# A nanobody against a bacterial GIY-YIG domain protein

The surface covered by this nanobody lay on a bacterial GIY-YIG domain-containing protein. It took in parts of two helical segments, some strand residues and the adjoining loops, with a mixture of hydrophobic, polar and charged side chains. All structures and binding effects below were model predictions, and experiments might show something different.

Target sequence: MKQFYYIYVLRSLKDEKNYTGYTKNLKLRFEQHTNGEVESTRNRRPLVLIYFEGCLNQQDAMHREKYLKTHYGIMYLKNRLKQWSNEGSNLI

Starting nanobody: QVQLVESGGGLVQPGRSLRLSCAASGYTVSTRAMAWYRQAPGKQRELVASIDILGVPYYADSVKGRFTISRDNGKNTVYLQMNSLKPEDTAVYYCNVIGSKYWGQGTQVTVSS

Co-folded model of the target and the binder:
């Protein structure tokens, strides 16, 4: 059975900053964040899922997660989500 | 142009139920997380429930187990089923596209004997 590996980005409505993570089960992992079961985001709720990518290789996903946490990856996401950000309260 | 229209509010006795609807136009409710907020007189607006693009709900502790948020993408509508209503639930309820300026006009819910 094919297994997708997900890289995801959450936006905190409390601090207006992003959180990037990796998971094999996107819905379950987001439920964990939403329910306060993830220490690093517990006090940053509510969280909005703003972006995710999936691929069929775990190492590719892990390398991608690392990249998205760098300065260049942050700039990539900023440009990739330009229209979403223009619709949001943080820019309007 | 995005419009959100809430309906379903009213005056009910404690312990009863109401179902709120938020009909969207100019916006697809499945593309961004949707929320219900409420504001009681003299209080700050507070998040009651939300549903994300994956269908994962969030509930404030004060309503957990009593309220259910859902989304019908075919009708482009978000719902809030409010069971076991208490006087403390009295407020104007607002629909919102989370993290955006798009709010409905609100619908009044009053729970009293």
């Amino acid at each position: 059975m094919k297994q997708f590996y997900y890289i995801y980005v959450l936006r905190s409505l409390k601090d207006e900053k992003n959180y990037t993570g990796y998971t094999k089960n996107l819905k379950l992992r987001f439920e964990q964040h939403t329910n306060g079961e993830v220490e690093s985001t517990r006090n940053r709720r509510p969280l909005v899922l703003i972006y995710f990518e999936g691929c069929l290789n775990q190492q590719d996903a892990m390398h991608r997660e690392k990249y998205l946490k760098t300065h260049y990856g942050i700039m990539y996401l900023k440009n990739r989500l330009k229209q979403w950000s223009n619709e949001g309260s943080n820019l309007i | 142009q995005v419009q959100l229209v809430e309906s379903g509010g009213g005056l009910v006795q404690p312990g009863r139920s109401l179902r709120l609807s938020c009909a969207a136009s100019g916006y697809t409710v499945s593309t961004r997380a949707m929320a219900w907020y409420r504001q009681a007189p003299g209080k700050q607006r507070e998040l009651v429930a939300s549903i994300d693009i994956l269908g994962v709900p969030y509930y404030a502790d004060s309503v957990k187990g009593r309220f259910t948020i859902s989304r019908d993408n075919g009708k482009n509508t978000v719902y809030l089923q409010m069971n076991s209503l208490k006087p403390e639930d009295t407020a104007v309820y607002y629909c919102n596209v989370i993290g955006s300026k798009y709010w409905g006009q609100g619908t009044q819910v009053t729970v009293s004997s």

Numbering ran sequentially along each chain rather than by an antibody scheme. Each mutant was made from the working design, the best so far, and compared with it. All mutations were in the binder.

## CDR3 and the neighbouring loops

The first mutant combined V56L in CDR2 with I98V and S100K in CDR3, and was a poorer predicted binder than the start. Neither could be placed reliably on the target, so no contacts could explain the difference.

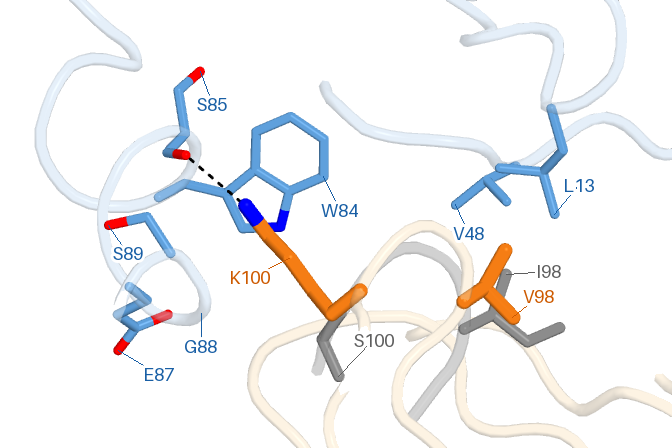
Binder mutations S100K and I98V near target L13, V48, W84 and E87, with old side chains in gray, new ones in orange and target residues in blue. Throughout, dashed lines are the polar contacts of just the one model drawn; only those that persist from model to model count as bonds in the text.

With R32H, D52V and K101H, one mutation in each CDR, predicted affinity fell. Three charged side chains had been replaced, but the binding mode remained uncertain, and the starting sequence stayed the working design.

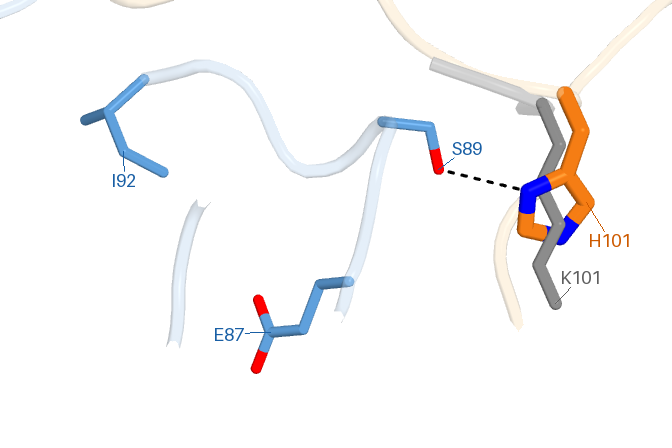
K101H beside target E87, S89 and I92.

I53P in CDR2, with G99L and S100T in CDR3, gave a far better predicted binder and became the working design. The nanobody now had a well-defined position. Where glycine had offered no side chain, binder L99 nestled against target R11, L13, V48 and W84, while binder T100 rested on target G88. Leucine plausibly anchored the loop on this largely hydrophobic patch. Binder P53 made no consistent contact, though proline could have stiffened CDR2. The three contributions were not separated.

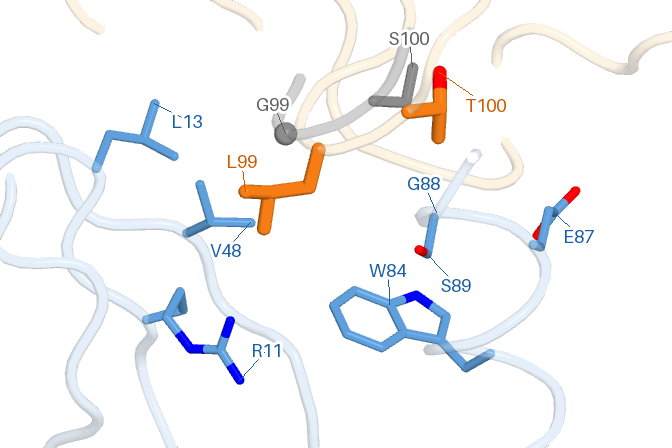
G99L and S100T among target R11, L13, V48, W84 and G88.

## CDR1, CDR2 and the target helices

T31S in CDR1 left predicted affinity essentially unchanged and was not kept. Neither threonine nor serine engaged the target steadily, so the lost methyl group probably mattered little. Binder Y58 picked up a contact with target T34 without evident benefit.

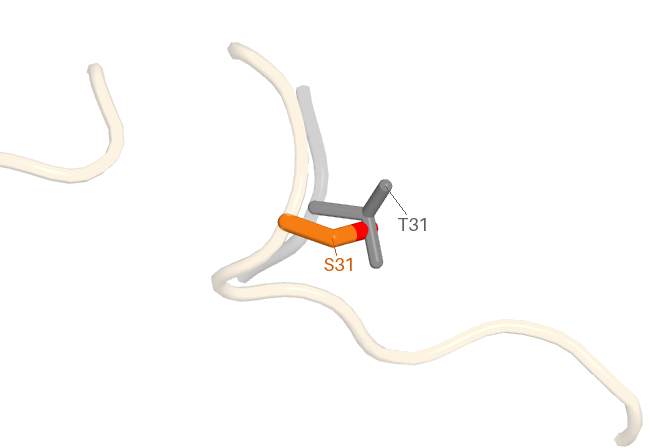
T31S, with no target residue near enough to be drawn.

When V56H in CDR2 was paired with K101A in CDR3, the modelled interface deteriorated sharply. Binder V56 had sat against target K27, F30, E31 and T34 along one helix, and binder K101 against target N90. The mutant had no dependable placement. A larger, more polar histidine may have fitted the helix badly, although shortening the lysine could also have contributed.

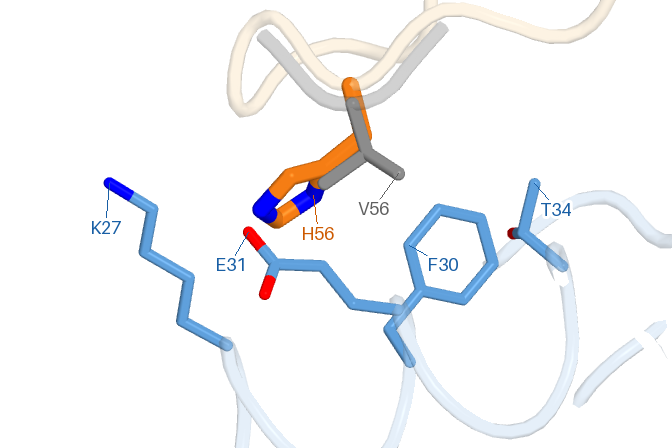
V56H against target K27, F30, E31 and T34.

The mutant carrying R32W, T100N and K101H was far inferior by the score. In CDR1, binder R32 had lain against target W84, hydrogen-bonded to its backbone and formed a salt bridge with target E87. Binder T100 and K101 had met target G88 and N90. Disturbing all three along the same stretch of the target may explain why the binding mode became uncertain.

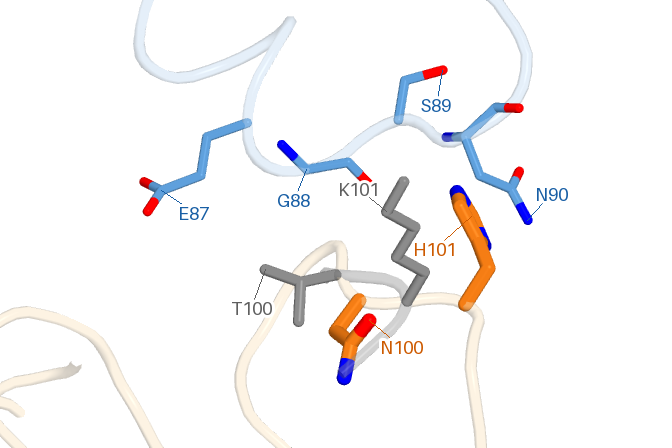
T100N and K101H, overlaid on the working design's pose, near target E87, G88, S89 and N90.

R32Y alone made a much poorer predicted binder. Tyrosine still leaned on target W84 but lost the backbone hydrogen bond and the salt bridge to target E87. In this background, a neutral aromatic ring was apparently a bad exchange for arginine. A new contact between binder Y58 and target T34 did not make up for it.

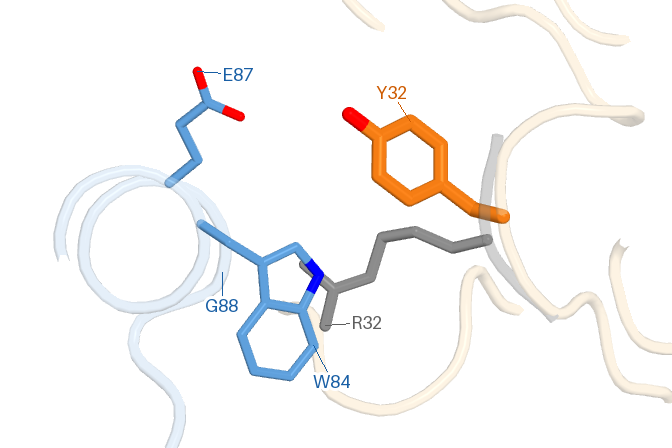
R32Y next to target W84, E87 and G88.

## The hydrophobic patches around target V48 and F30

Y27W in CDR1 came with L99T in CDR3, and predicted affinity fell. Binder position 27 only grazed target E87 with either ring. The clearer change was at position 99, where leucine's packing against target R11, L13, V48 and W84 gave way to glancing contacts with L13, W84 and G88. The shorter, more polar threonine probably covered the patch poorly, though it was not tested alone.

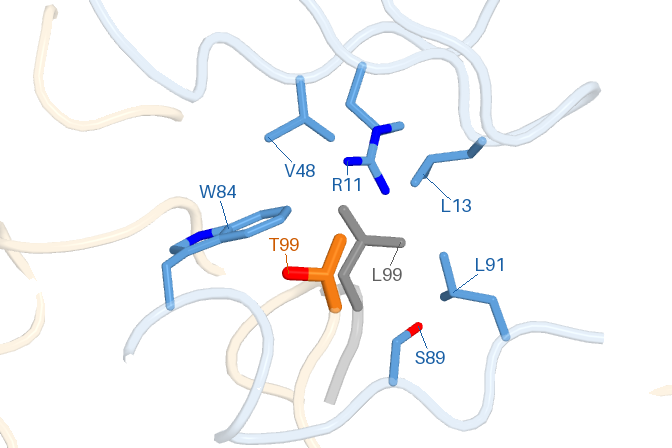
L99T among target R11, L13, V48 and W84.

After D52I in CDR2, the modelled interface deteriorated severely. Binder D52 had rested against target F30, whereas the isoleucine mutant could not be positioned with confidence. A hydrophobic residue might have seemed a natural partner for phenylalanine, but aspartate's compact shape or its ability to support the loop through polar interactions may have mattered more.

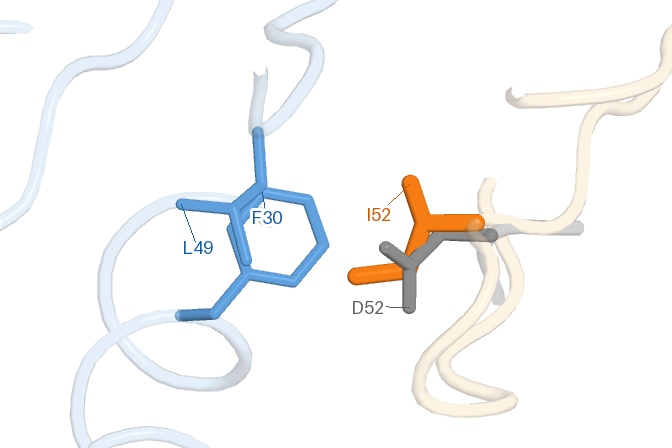
D52I beside target F30 and L49.

A33V in CDR1 and Y58D in CDR2 together produced a far poorer predicted binder. Binder A33 had only brushed target V48, and binder Y58 had lain against target P46, but the mutant lacked a clear binding mode. Aromatic rings pack well on proline, which a small, charged aspartate would struggle to reproduce. Crowding by the valine was also possible.

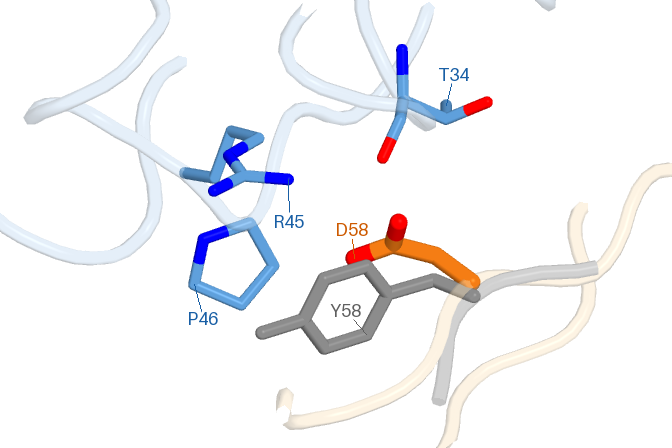
Y58D near target T34, R45 and P46.

## Contacts near target T34 and W84

Combining R32Y with P57I in CDR2 and T100S in CDR3 left the design about level by the score, and the set was not adopted. Binder Y32 kept none of arginine's steady contacts, and S100 only skimmed target G88. Binder I57 lightly touched target T34, as proline had, and also N35. Binder Y58 gained target T34, while binder L47 lost target P46 and binder V56 lost target K27. Since R32Y alone had been very costly, one or both companions apparently offset it.

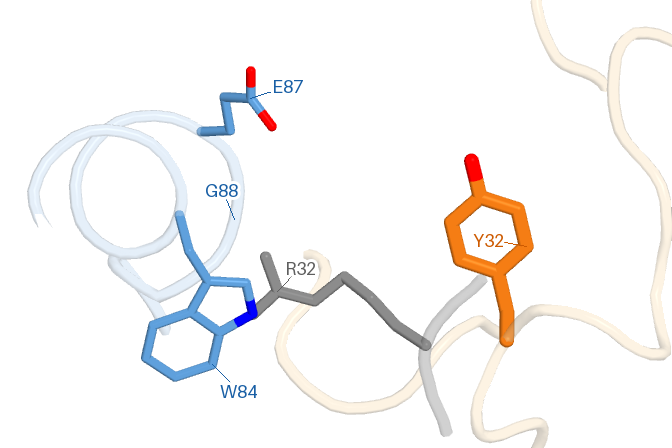
R32Y in the triple mutant, with target W84, E87 and G88.

With P57I on its own, predicted affinity rose, and the mutation entered the working design. Like proline, isoleucine made only marginal contact with target T34, but the adjacent binder Y58 now packed against that residue. Removing proline's backbone constraint may have let CDR2 settle better. The same Y58 contact had appeared in mutants that brought no gain, however, so it was an incomplete explanation.

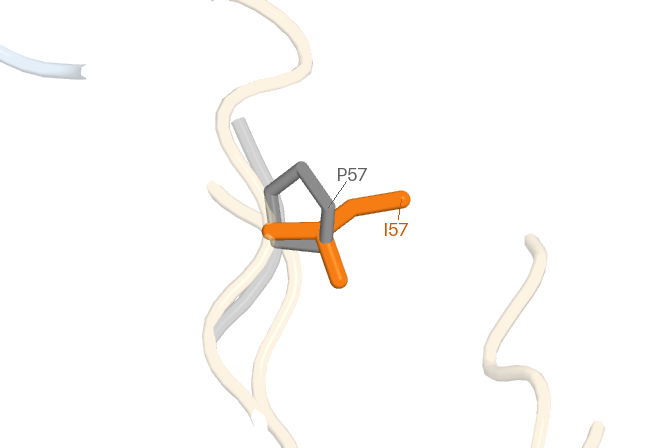
P57I, with no target residue within drawing distance.

Y27R with Y58L proved much inferior by the score. Binder R27 turned a faint contact with target E87 into a salt bridge, and binder L58 retained tyrosine's partners, target T34 and P46. Elsewhere, hydrogen bonds disappeared between binder R32 and the target W84 backbone, and between the binder L54 backbone and target K27. These losses suggested a shift in fit that the new charge pair could not repay.

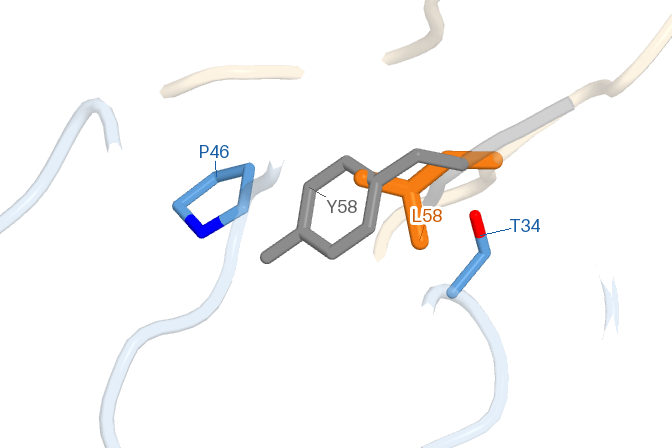
Y58L against target T34 and P46.

Y58E and L99V were made together, and predicted affinity fell steeply. Binder Y58 had covered target T34 and P46. Binder L99 had occupied its hydrophobic patch and shared a backbone hydrogen bond with target S89. No reliable arrangement remained afterwards, perhaps because an acid at one site and a shorter side chain at the other undermined both loops.

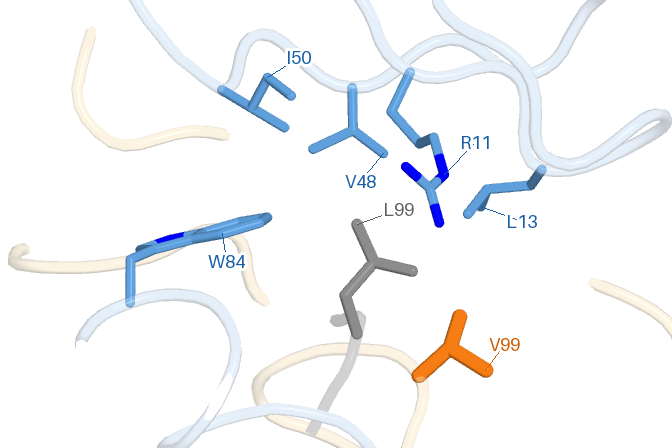
L99V, overlaid on the working design's pose, among target R11, L13, V48, I50 and W84.

With R32G in CDR1 and I98L in CDR3, the modelled interface improved, and both were carried forward. Glycine gave up arginine's interactions with target W84 and E87. Binder L98 met target L13 and V48 just as isoleucine had, and binder T100 stopped packing against target G88. The contacts did not explain the gain. Leucine's different branching or glycine's flexibility may have helped, but neither was tested separately. The salt bridge was evidently dispensable in this combination.

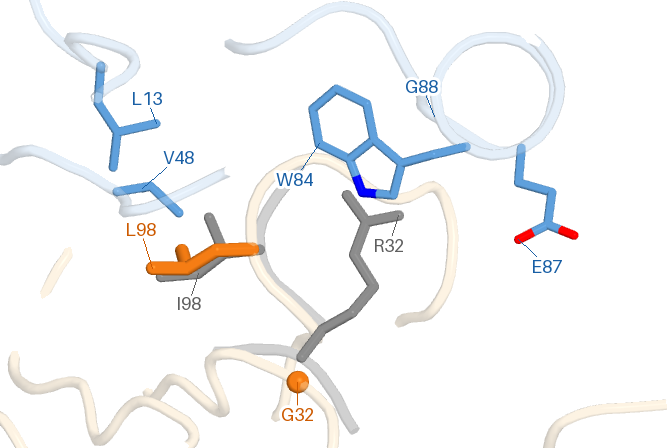
I98L and R32G with target L13, V48, W84 and E87.

## CDR2 against target L26, F30 and L49

L54W in CDR2 yielded a far poorer predicted binder. Binder L54 had packed against target L26 and L49 while its backbone hydrogen-bonded to target K27. Tryptophan spread across target L26, K27, F30, L49 and F52, but the hydrogen bond was gone. The bulky ring may have gained its reach by displacing the loop backbone.

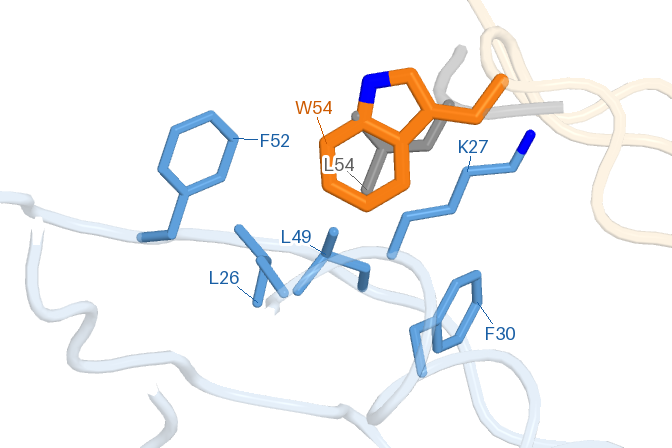
L54W among target L26, K27, F30, L49 and F52.

When L54W was joined by V56I and T100K, the result was far inferior to the working design by the score. Binder W54 again lacked the hydrogen bond to target K27. Binder I56 added target K27 to valine's contacts with F30, E31 and T34. Binder K100 traded threonine's backbone hydrogen bond to target S89 for packing on target W84, a hydrogen bond to that residue's backbone and a salt bridge with target E87. These additions did not rescue the tryptophan mutant.

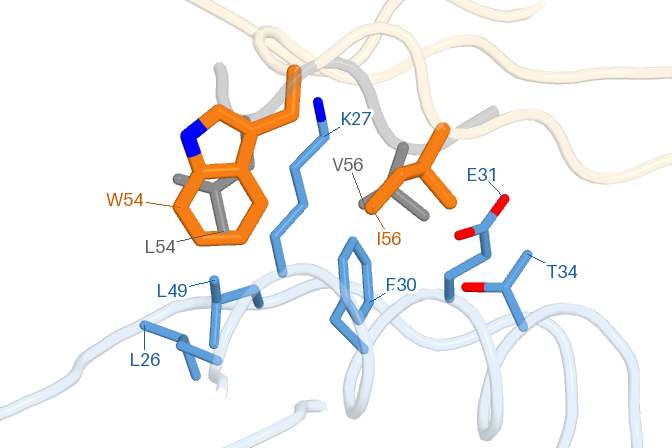
V56I and L54W beside target L26, K27, F30, E31, T34 and L49.

D52E lengthened an acidic CDR2 side chain by one methylene group, and predicted affinity fell. Glutamate still met target F30, but binder L54 lost its contact with target L49. With the charge preserved, the result pointed to a tight geometric requirement, which would also fit the earlier loss with isoleucine.

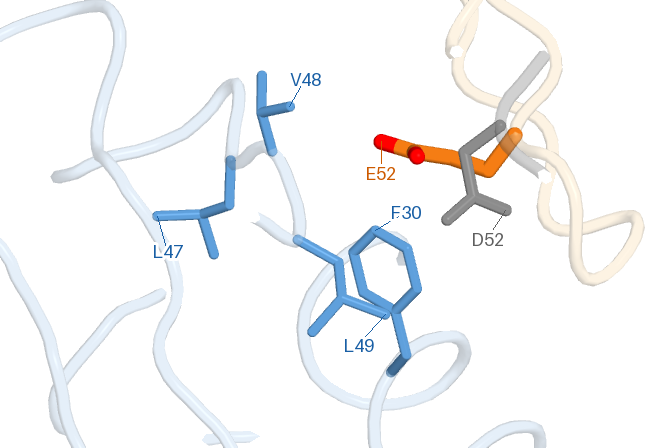
D52E near target F30, L47, V48 and L49.

## The interface as a whole

The best design overall was the one obtained with R32G and I98L, which also carried I53P, P57I, G99L and S100T. It was a far better predicted binder than the start and had a confidently modelled interface.

Final nanobody: QVQLVESGGGLVQPGRSLRLSCAASGYTVSTGAMAWYRQAPGKQRELVASIDPLGVIYYADSVKGRFTISRDNGKNTVYLQMNSLKPEDTAVYYCNVLLTKYWGQGTQVTVSS

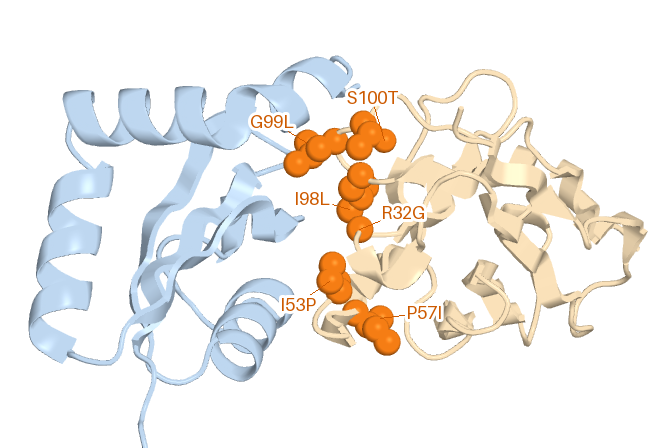
The final complex, with the target in pale blue, the binder in pale orange and side chains that differ from the start as orange spheres.

The predictions favored an interface carried by CDR3 and CDR2. In CDR3, that meant leucines at binder positions 98 and 99 over target L13 and V48, with L99 also reaching target R11 and W84, and the backbone of binder T100 hydrogen-bonded to target S89.

In CDR2, they favored a short aspartate at 52 beside target F30, and a leucine at 54 that covered target L26 and L49 while keeping its backbone bond to target K27. Valine at 56 lay along target F30, E31 and T34, and isoleucine was preferred to proline at 57. Tyrosine at 58 spanned target T34 and P46, the latter shared with binder framework residue L47.

The predictions argued against tryptophan at binder position 54, isoleucine or glutamate at 52, and an aromatic ring at 32. Shortening L99 or replacing V56 or Y58 also looked unfavorable, though that evidence came only from combined mutations. Overall, the modelled target rewarded well-fitted, moderately sized hydrophobic side chains more than extra bulk or added salt bridges.